Mutating a minibinder against a bacterial DUF2288 protein

The target was a bacterial DUF2288 domain-containing protein. Its binding site combined a helical surface with neighboring strands and loops, and the binder was a helical miniprotein of 63 residues.

Target sequence: MPEDREALLRKEYHSQTARINWHDLQTYYAHGNAISVGSDLNLVEVAVQLGLDNTDQFQQWIADGQIASVHDDQALVWYEVNQELWAVVAPPWLLVQQRT

Starting binder: SFNALIKEALKNSGLLMSEKVMFILVMADLAKKYPEEFAAMSDDELRAVMKEQIRLIKEARNQ

Modelled complex:
Amino acid sequence: MPEDREALLRKEYHSQTARINWHDLQTYYAHGNAISVGSDLNLVEVAVQLGLDNTDQFQQWIADGQIASVHDDQALVWYEVNQELWAVVAPPWLLVQQRT
Amino acid sequence: SFNALIKEALKNSGLLMSEKVMFILVMADLAKKYPEEFAAMSDDELRAVMKEQIRLIKEARNQ
């Protein structure tokens, strides 16, 4: 049962992952619901752990600096260049990742 | 430690998962913004700040 839910979440978030320009994501940022995911993490796996209520894993990722809120200075840079980001919506959160 | 107090504050907080993530993010942001102030706080002072943030998050739930 738990492994069935994890596999379903992974499949759903993998299919939802898309490249989206910052202009189309600003509403999540304005409501404080935009999370920046570091390039060393798998974006889909982060979304899965939200769905599994894995608070301990999130606390560790945030403490390690691998996950953070999107702050005003970063949002301004992304706004100026209309940055293209990989994005997954795990309501109410928008997870974004800048890849090279 | 700061992270241990975060876990303590969340244990019986009554927060939804999305609210727990919000709390952790807010506390991390405050600690980065005010590092000398947070380093000077006692554990009891930190608990009070965390309790107030939890209260504010719950109030925002109801608008």
């Amino acid at each position: 049962m738990p492994e069935d839910r994890e596999a379903l979440l992974r499949k759903e978030y993998h299919s939802q992952t898309a490249r989206i320009n910052w202009h189309d994501l600003q509403t999540y940022y304005a409501h404080g619901n935009a999370i920046s995911v570091g390039s060393d993490l798998n974006l889909v796996e982060v979304a899965v752990q939200l769905g599994l209520d894995n608070t301990d894993q999130f606390q560790q990722w945030i403490a390690d600096g691998q996950i953070a809120s999107v702050h005003d200075d970063q949002a301004l840079v992304w706004y100026e260049v209309n940055q293209e980001l990989w994005a997954v919506v795990a309501p109410p959160w928008l997870l974004v990742q800048q890849r090279t | 430690s700061f992270n241990a107090l975060i876990k303590e504050a969340l244990k019986n907080s009554g927060l939804l998962m999305s609210e727990k993530v919000m709390f952790i993010l807010v506390m991390a942001d405050l600690a980065k913004k005010y590092p000398e102030e947070f380093a000077a706080m006692s554990d009891d002072e930190l608990r009070a700040v965390m309790k107030e943030q939890i209260r504010l998050i719950k109030e925002a739930r109801n608008q």

All structures and binding outcomes here were computed, and none was tested experimentally. In the starting model, the binder's second helix lay across a hydrophobic patch formed by the target's Ile35, Phe58, Ile62, Ala68 and Trp93, while its first helix met the target's Gln59. Each mutant was built from the best design so far, called the reference, and compared with it.

1. The I6F mutant was predicted to engage the target less strongly than the starting design did. The binder's Ile6, in the first helix, had rested against the target's Gln59, but with phenylalanine the binder could not be placed reliably. The ring may have been too bulky for that space, and the mutation was dropped.

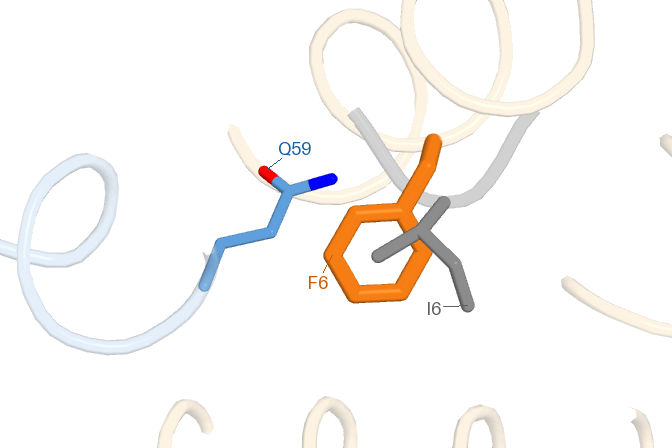
The I6F mutation, with the old side chain in gray, the new one in orange and the target's Gln59 in blue. Here and below, any dashes link polar atoms that lie close in one sampled model; the discussion ignores those that don't recur across predictions.

2. Following K20N, predicted affinity decreased. Lys20, in the binder's second helix, had lain against the target's Thr55, and the mutant gave no dependable bound arrangement. Lysine's long hydrocarbon stem can provide packing that the shorter asparagine perhaps could not. Lys20 stayed.

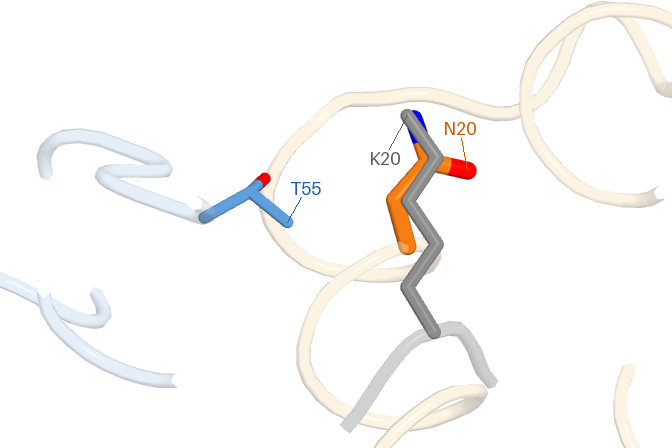
The K20N mutation beside the target's Thr55.

3. With K7H, modeled binding remained about the same. Lys7, in the binder's first helix, had only grazed the target's Asp56 and Gln59, whereas histidine formed a hydrogen bond to Asp56. Such a bond may gain little when it merely replaces bonds to water. The reference was unchanged.

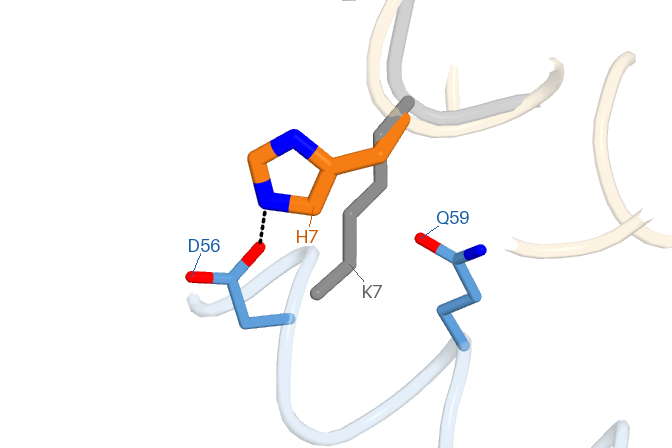
The K7H mutation with the target's Asp56 and Gln59.

4. The I24Y mutant was a weaker predicted binder than the reference. Ile24, in the binder's second helix, had nestled against the target's Gln59 and Ile62. Tyrosine left the binding geometry uncertain, possibly because its large ring did not fit there, and was not kept.

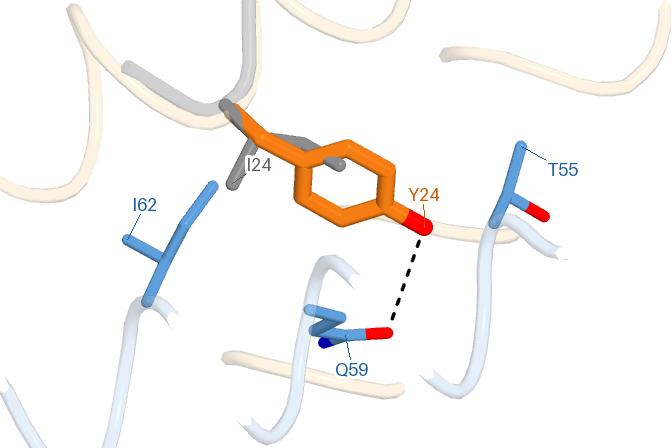
The I24Y mutation near the target's Thr55, Gln59 and Ile62.

5. The predicted affinity of the N3W and I6L double mutant increased. In the binder's first helix, Trp3 preserved the backbone hydrogen bond that Asn3 had made to the target's Gln59 and added packing against Gln59, Ile62 and Ala63. Leu6 touched Gln59 as isoleucine had, and the binder's Lys7 gained a salt bridge to the target's Asp56. The extra buried surface may have helped, but neither mutation could be credited alone. This mutant became the reference.

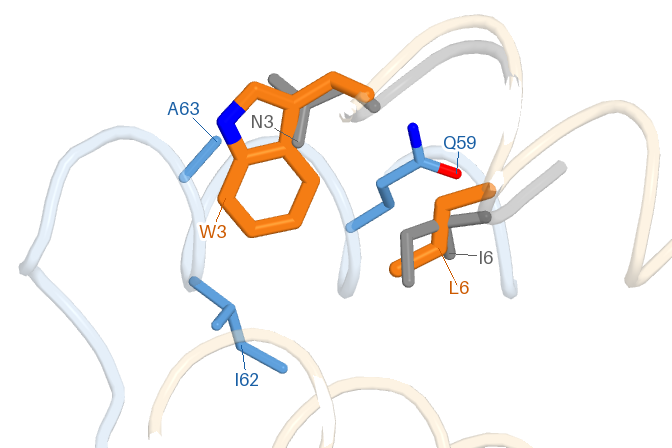
The N3W and I6L mutations with the target's Gln59, Ile62 and Ala63.

6. The S18F mutant was predicted to engage the target about as strongly as the reference did. Ser18, in the binder's second helix, had contacted the target's Pro92. Phenylalanine reached Trp93 as well, and the binder's Val21 picked up contact with the target's Phe58. The added packing brought no clear benefit, so serine remained.

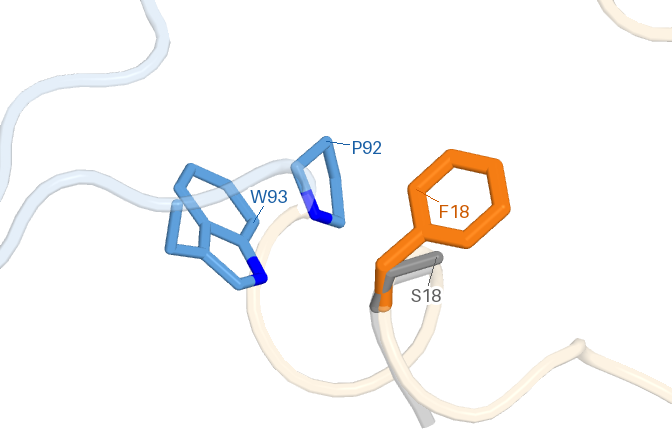
The S18F mutation beside the target's Pro92 and Trp93.

7. After M22A, computed affinity fell. Met22, in the binder's second helix, had leaned on the target's Trp93, and alanine still did. A lone methyl group presumably covered less of the ring, although the partner was the same. The mutation was discarded.

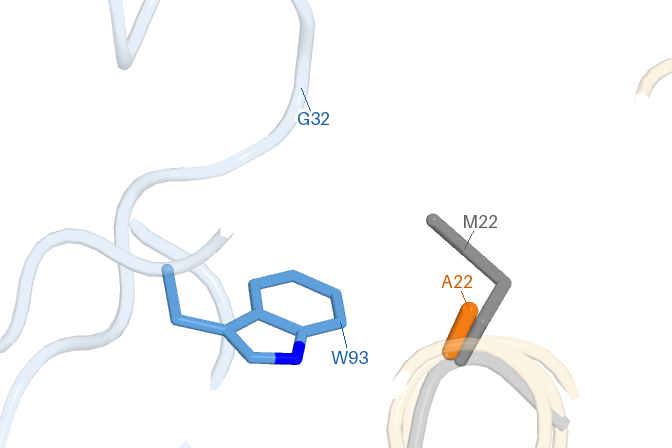
The M22A mutation with the target's Gly32 and Trp93.

8. With M22R, predicted binding improved. Arginine retained methionine's contact with the target's Trp93 and added hydrogen bonds to a target loop, at Asn33 and the backbone of Gly32. Its long stem and polar tip apparently suited a spot where an aromatic ring adjoined polar groups. Although the binder's Met17 lost contact with the target's Leu50, this mutant became the reference.

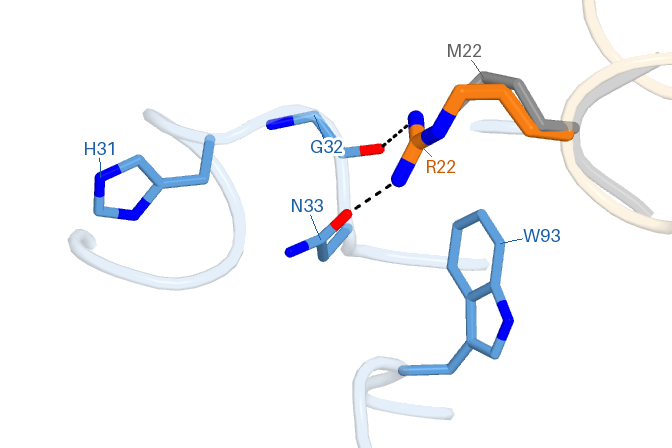
The M22R mutation among the target's His31, Gly32, Asn33 and Trp93.

9. The R22W mutant was a weaker binder than the reference in the predictions. Tryptophan still lay against the target's Trp93, but the hydrogen bonds to Gly32 and Asn33 disappeared. This suggested that arginine's advantage came from its polar tip more than its size, and Arg22 was retained.

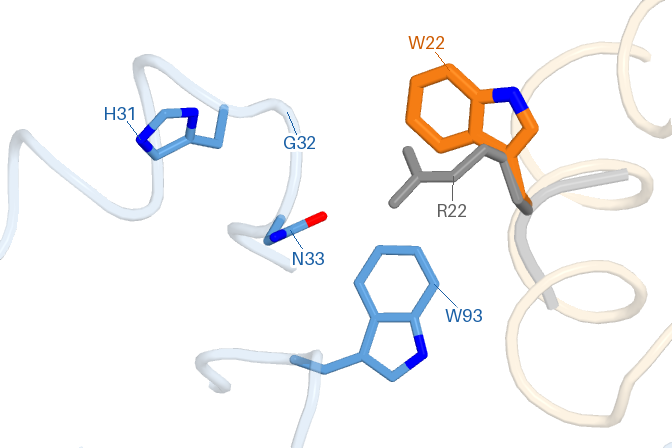
The R22W mutation among the target's His31, Gly32, Asn33 and Trp93.

10. The S18L mutant's expected affinity decreased. Leucine contacted the target's Pro92 just as serine had, and the binder's Asp29 even gained a hydrogen bond to the target's Ser69. These contacts did not explain the decline, nor did size alone, since the larger phenylalanine had been tolerated. Ser18 stayed.

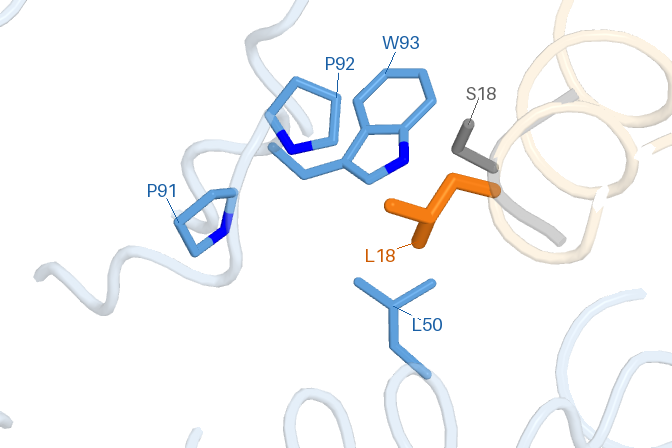
The S18L mutation with the target's Leu50, Pro91, Pro92 and Trp93.

11. The K7N mutant was modeled as engaging the target less strongly than the reference did. The binder's Lys7 had formed a salt bridge with the target's Asp56, whereas the short, neutral asparagine only brushed Asp56 and Gln59. A salt bridge between the binder's Lys20 and the target's Asp53 also vanished. Poorer charge pairing was a plausible cause, and lysine was kept.

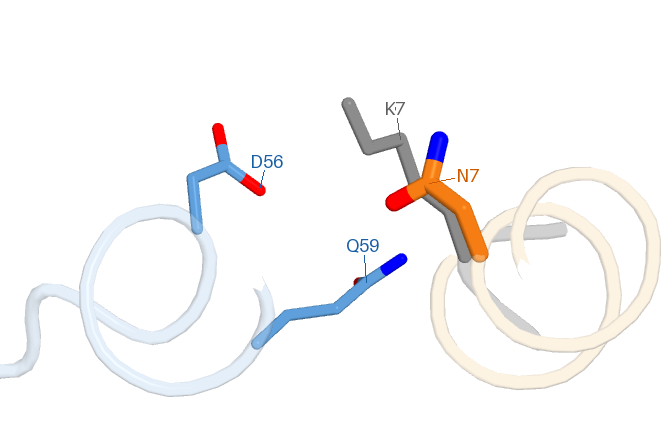
The K7N mutation near the target's Asp56 and Gln59.

12. Following I24R, predicted affinity dropped sharply. The binder's Ile24 had packed against the target's Gln59 and Ile62, and with arginine no credible complex emerged. Together with the tyrosine result, this pointed to a need for a compact, nonpolar side chain, with charge perhaps an added penalty. The reference stood.

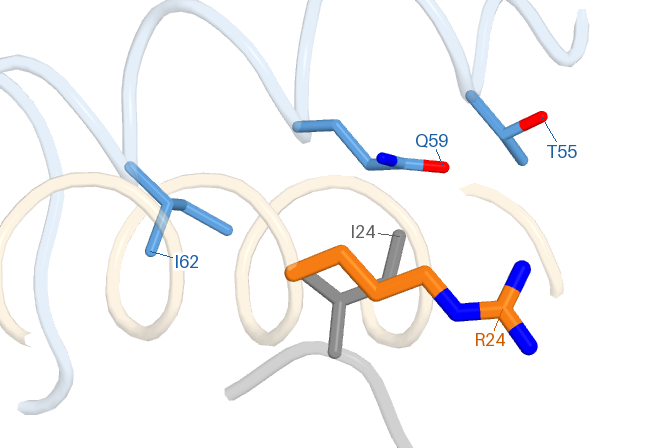
The I24R mutant laid onto the earlier design's pose, with the target's Thr55, Gln59 and Ile62.

13. With W3N and Y34H together, computed binding deteriorated. In the current reference, the binder's Trp3 rested only on the target's Ala63, and asparagine exchanged that contact for a backbone hydrogen bond to Gln59. Position 34, in a binder loop, made no lasting target contact with either side chain. Position 3 was thus the likelier cause, though an indirect effect of Y34H could not be excluded. Neither mutation was kept.

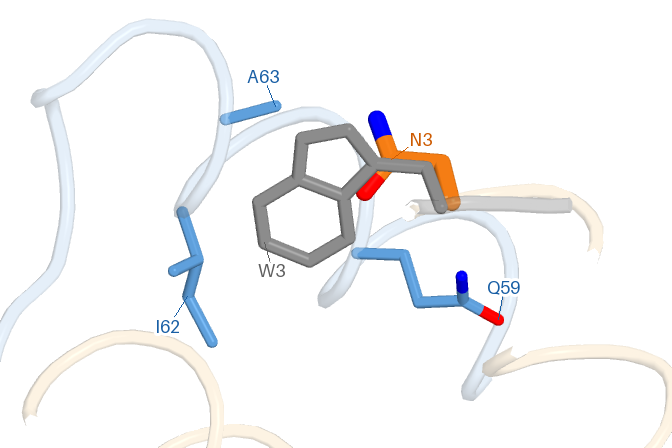
The W3N mutation with the target's Gln59, Ile62 and Ala63.

14. The L25G mutant was predicted to be a far weaker binder than the reference. Leu25, in the binder's second helix, had sat among the target's Ile35, Ile62, Ala68 and Trp93, and without it the binder had no well-defined placement. Glycine probably left this hydrophobic patch unfilled and may also have loosened the helix. Leu25 remained.

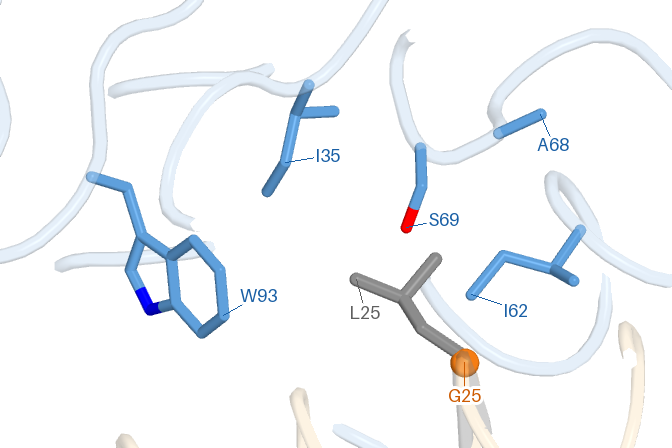
The L25G mutant laid onto the earlier design's pose, with the target's Ile35, Ile62, Ala68, Ser69 and Trp93.

15. The predicted affinity of the M17G and A48Q double mutant was roughly maintained. Met17, in the binder's second helix, had pressed against the target's Asp53, which glycine scarcely reached, while the binder's Ser18 gained contact with the target's Trp93. Position 48, in the binder's fourth helix, had no consistent target contact before or after. Met17 seemed dispensable here, although compensating effects were possible. The pair was not carried forward.

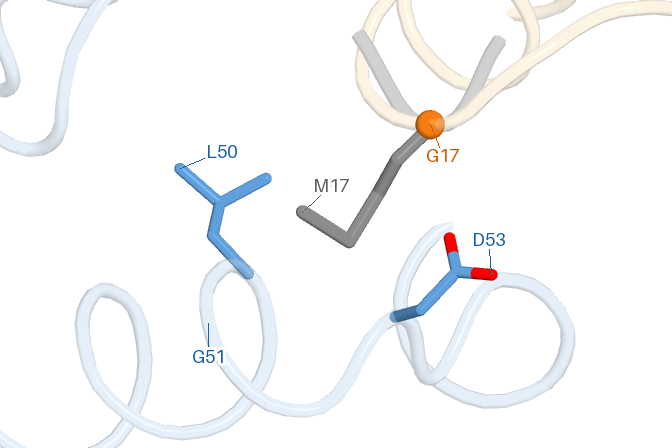
The M17G mutation beside the target's Leu50, Gly51 and Asp53.

16. The W3Q mutant was predicted to engage the target far more strongly than the reference did. Glutamine gave up tryptophan's packing against the target's Ala63 and hydrogen-bonded to Gln59 through both backbone and side chain. Being one methylene longer than asparagine may have brought its amide within reach. The binder's Met17 also gained contacts with the target's Leu50, Asn54 and Thr55, which may have contributed, while the binder's Lys20 lost its salt bridge to Asp53. This mutant became the reference.

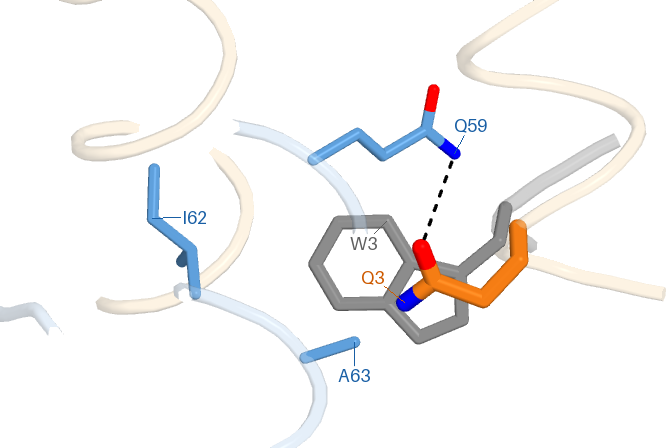
The W3Q mutation with the target's Gln59, Ile62 and Ala63.

17. After K7R, modeled affinity was essentially unchanged. In the new reference, the binder's Lys7 only skimmed the target's Asp56 and Gln59, and arginine did likewise. The same charge and equally marginal contacts were consistent with a neutral result, and lysine stayed.

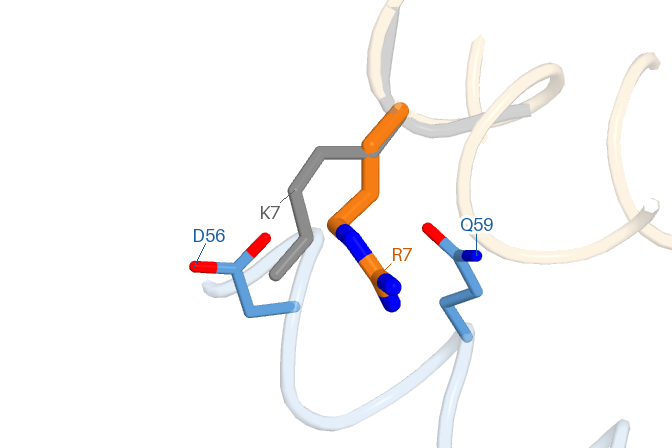
The K7R mutation near the target's Asp56 and Gln59.

The best design overall was mutant 16, which differed from the start by N3Q, I6L and M22R. Its interface was modeled with confidence, and its predicted binding was far better than that of the starting design.

Final binder: SFQALLKEALKNSGLLMSEKVRFILVMADLAKKYPEEFAAMSDDELRAVMKEQIRLIKEARNQ

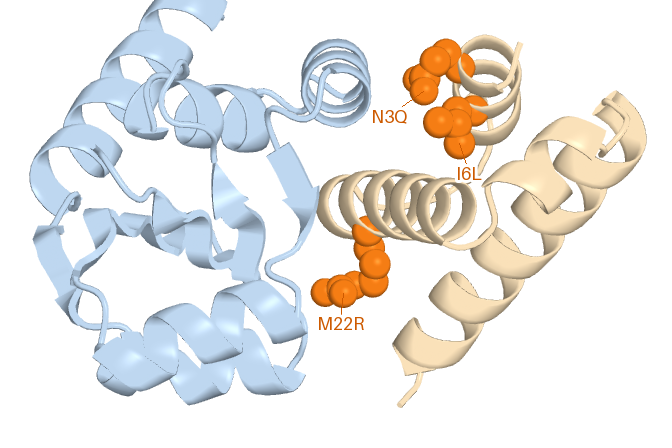
The whole final complex, with the target in pale blue, the binder in pale orange and the side chains that differ from the start as orange spheres.

For this target, the predictions favored a hydrophobic center bordered by well-placed hydrogen bonds. At the center, the binder's Leu25 covered the target's Ile35, Ile62, Ala68 and Trp93, and the compact Ile24 fitted against Gln59 and Ile62. The binder's Val21 added packing and its Asp29 bonded to the target's His71, though neither was varied.

At the borders, the predictions preferred glutamine at binder position 3, bonding to the target's Gln59, and arginine at position 22, lying on Trp93 while reaching Gly32 and Asn33. They also favored an aliphatic residue at binder position 6 and lysine over asparagine at position 20. Position 7 accepted lysine, histidine or arginine, and enlarging Ser18 offered no predicted gain.

The changes most strongly disfavored in the binder were removing the side chain at position 25 and placing arginine at 24. The predictions also argued against the aromatic residues tried at 6, 22 and 24, alanine at 22, leucine at 18, and asparagine at 7 or 20.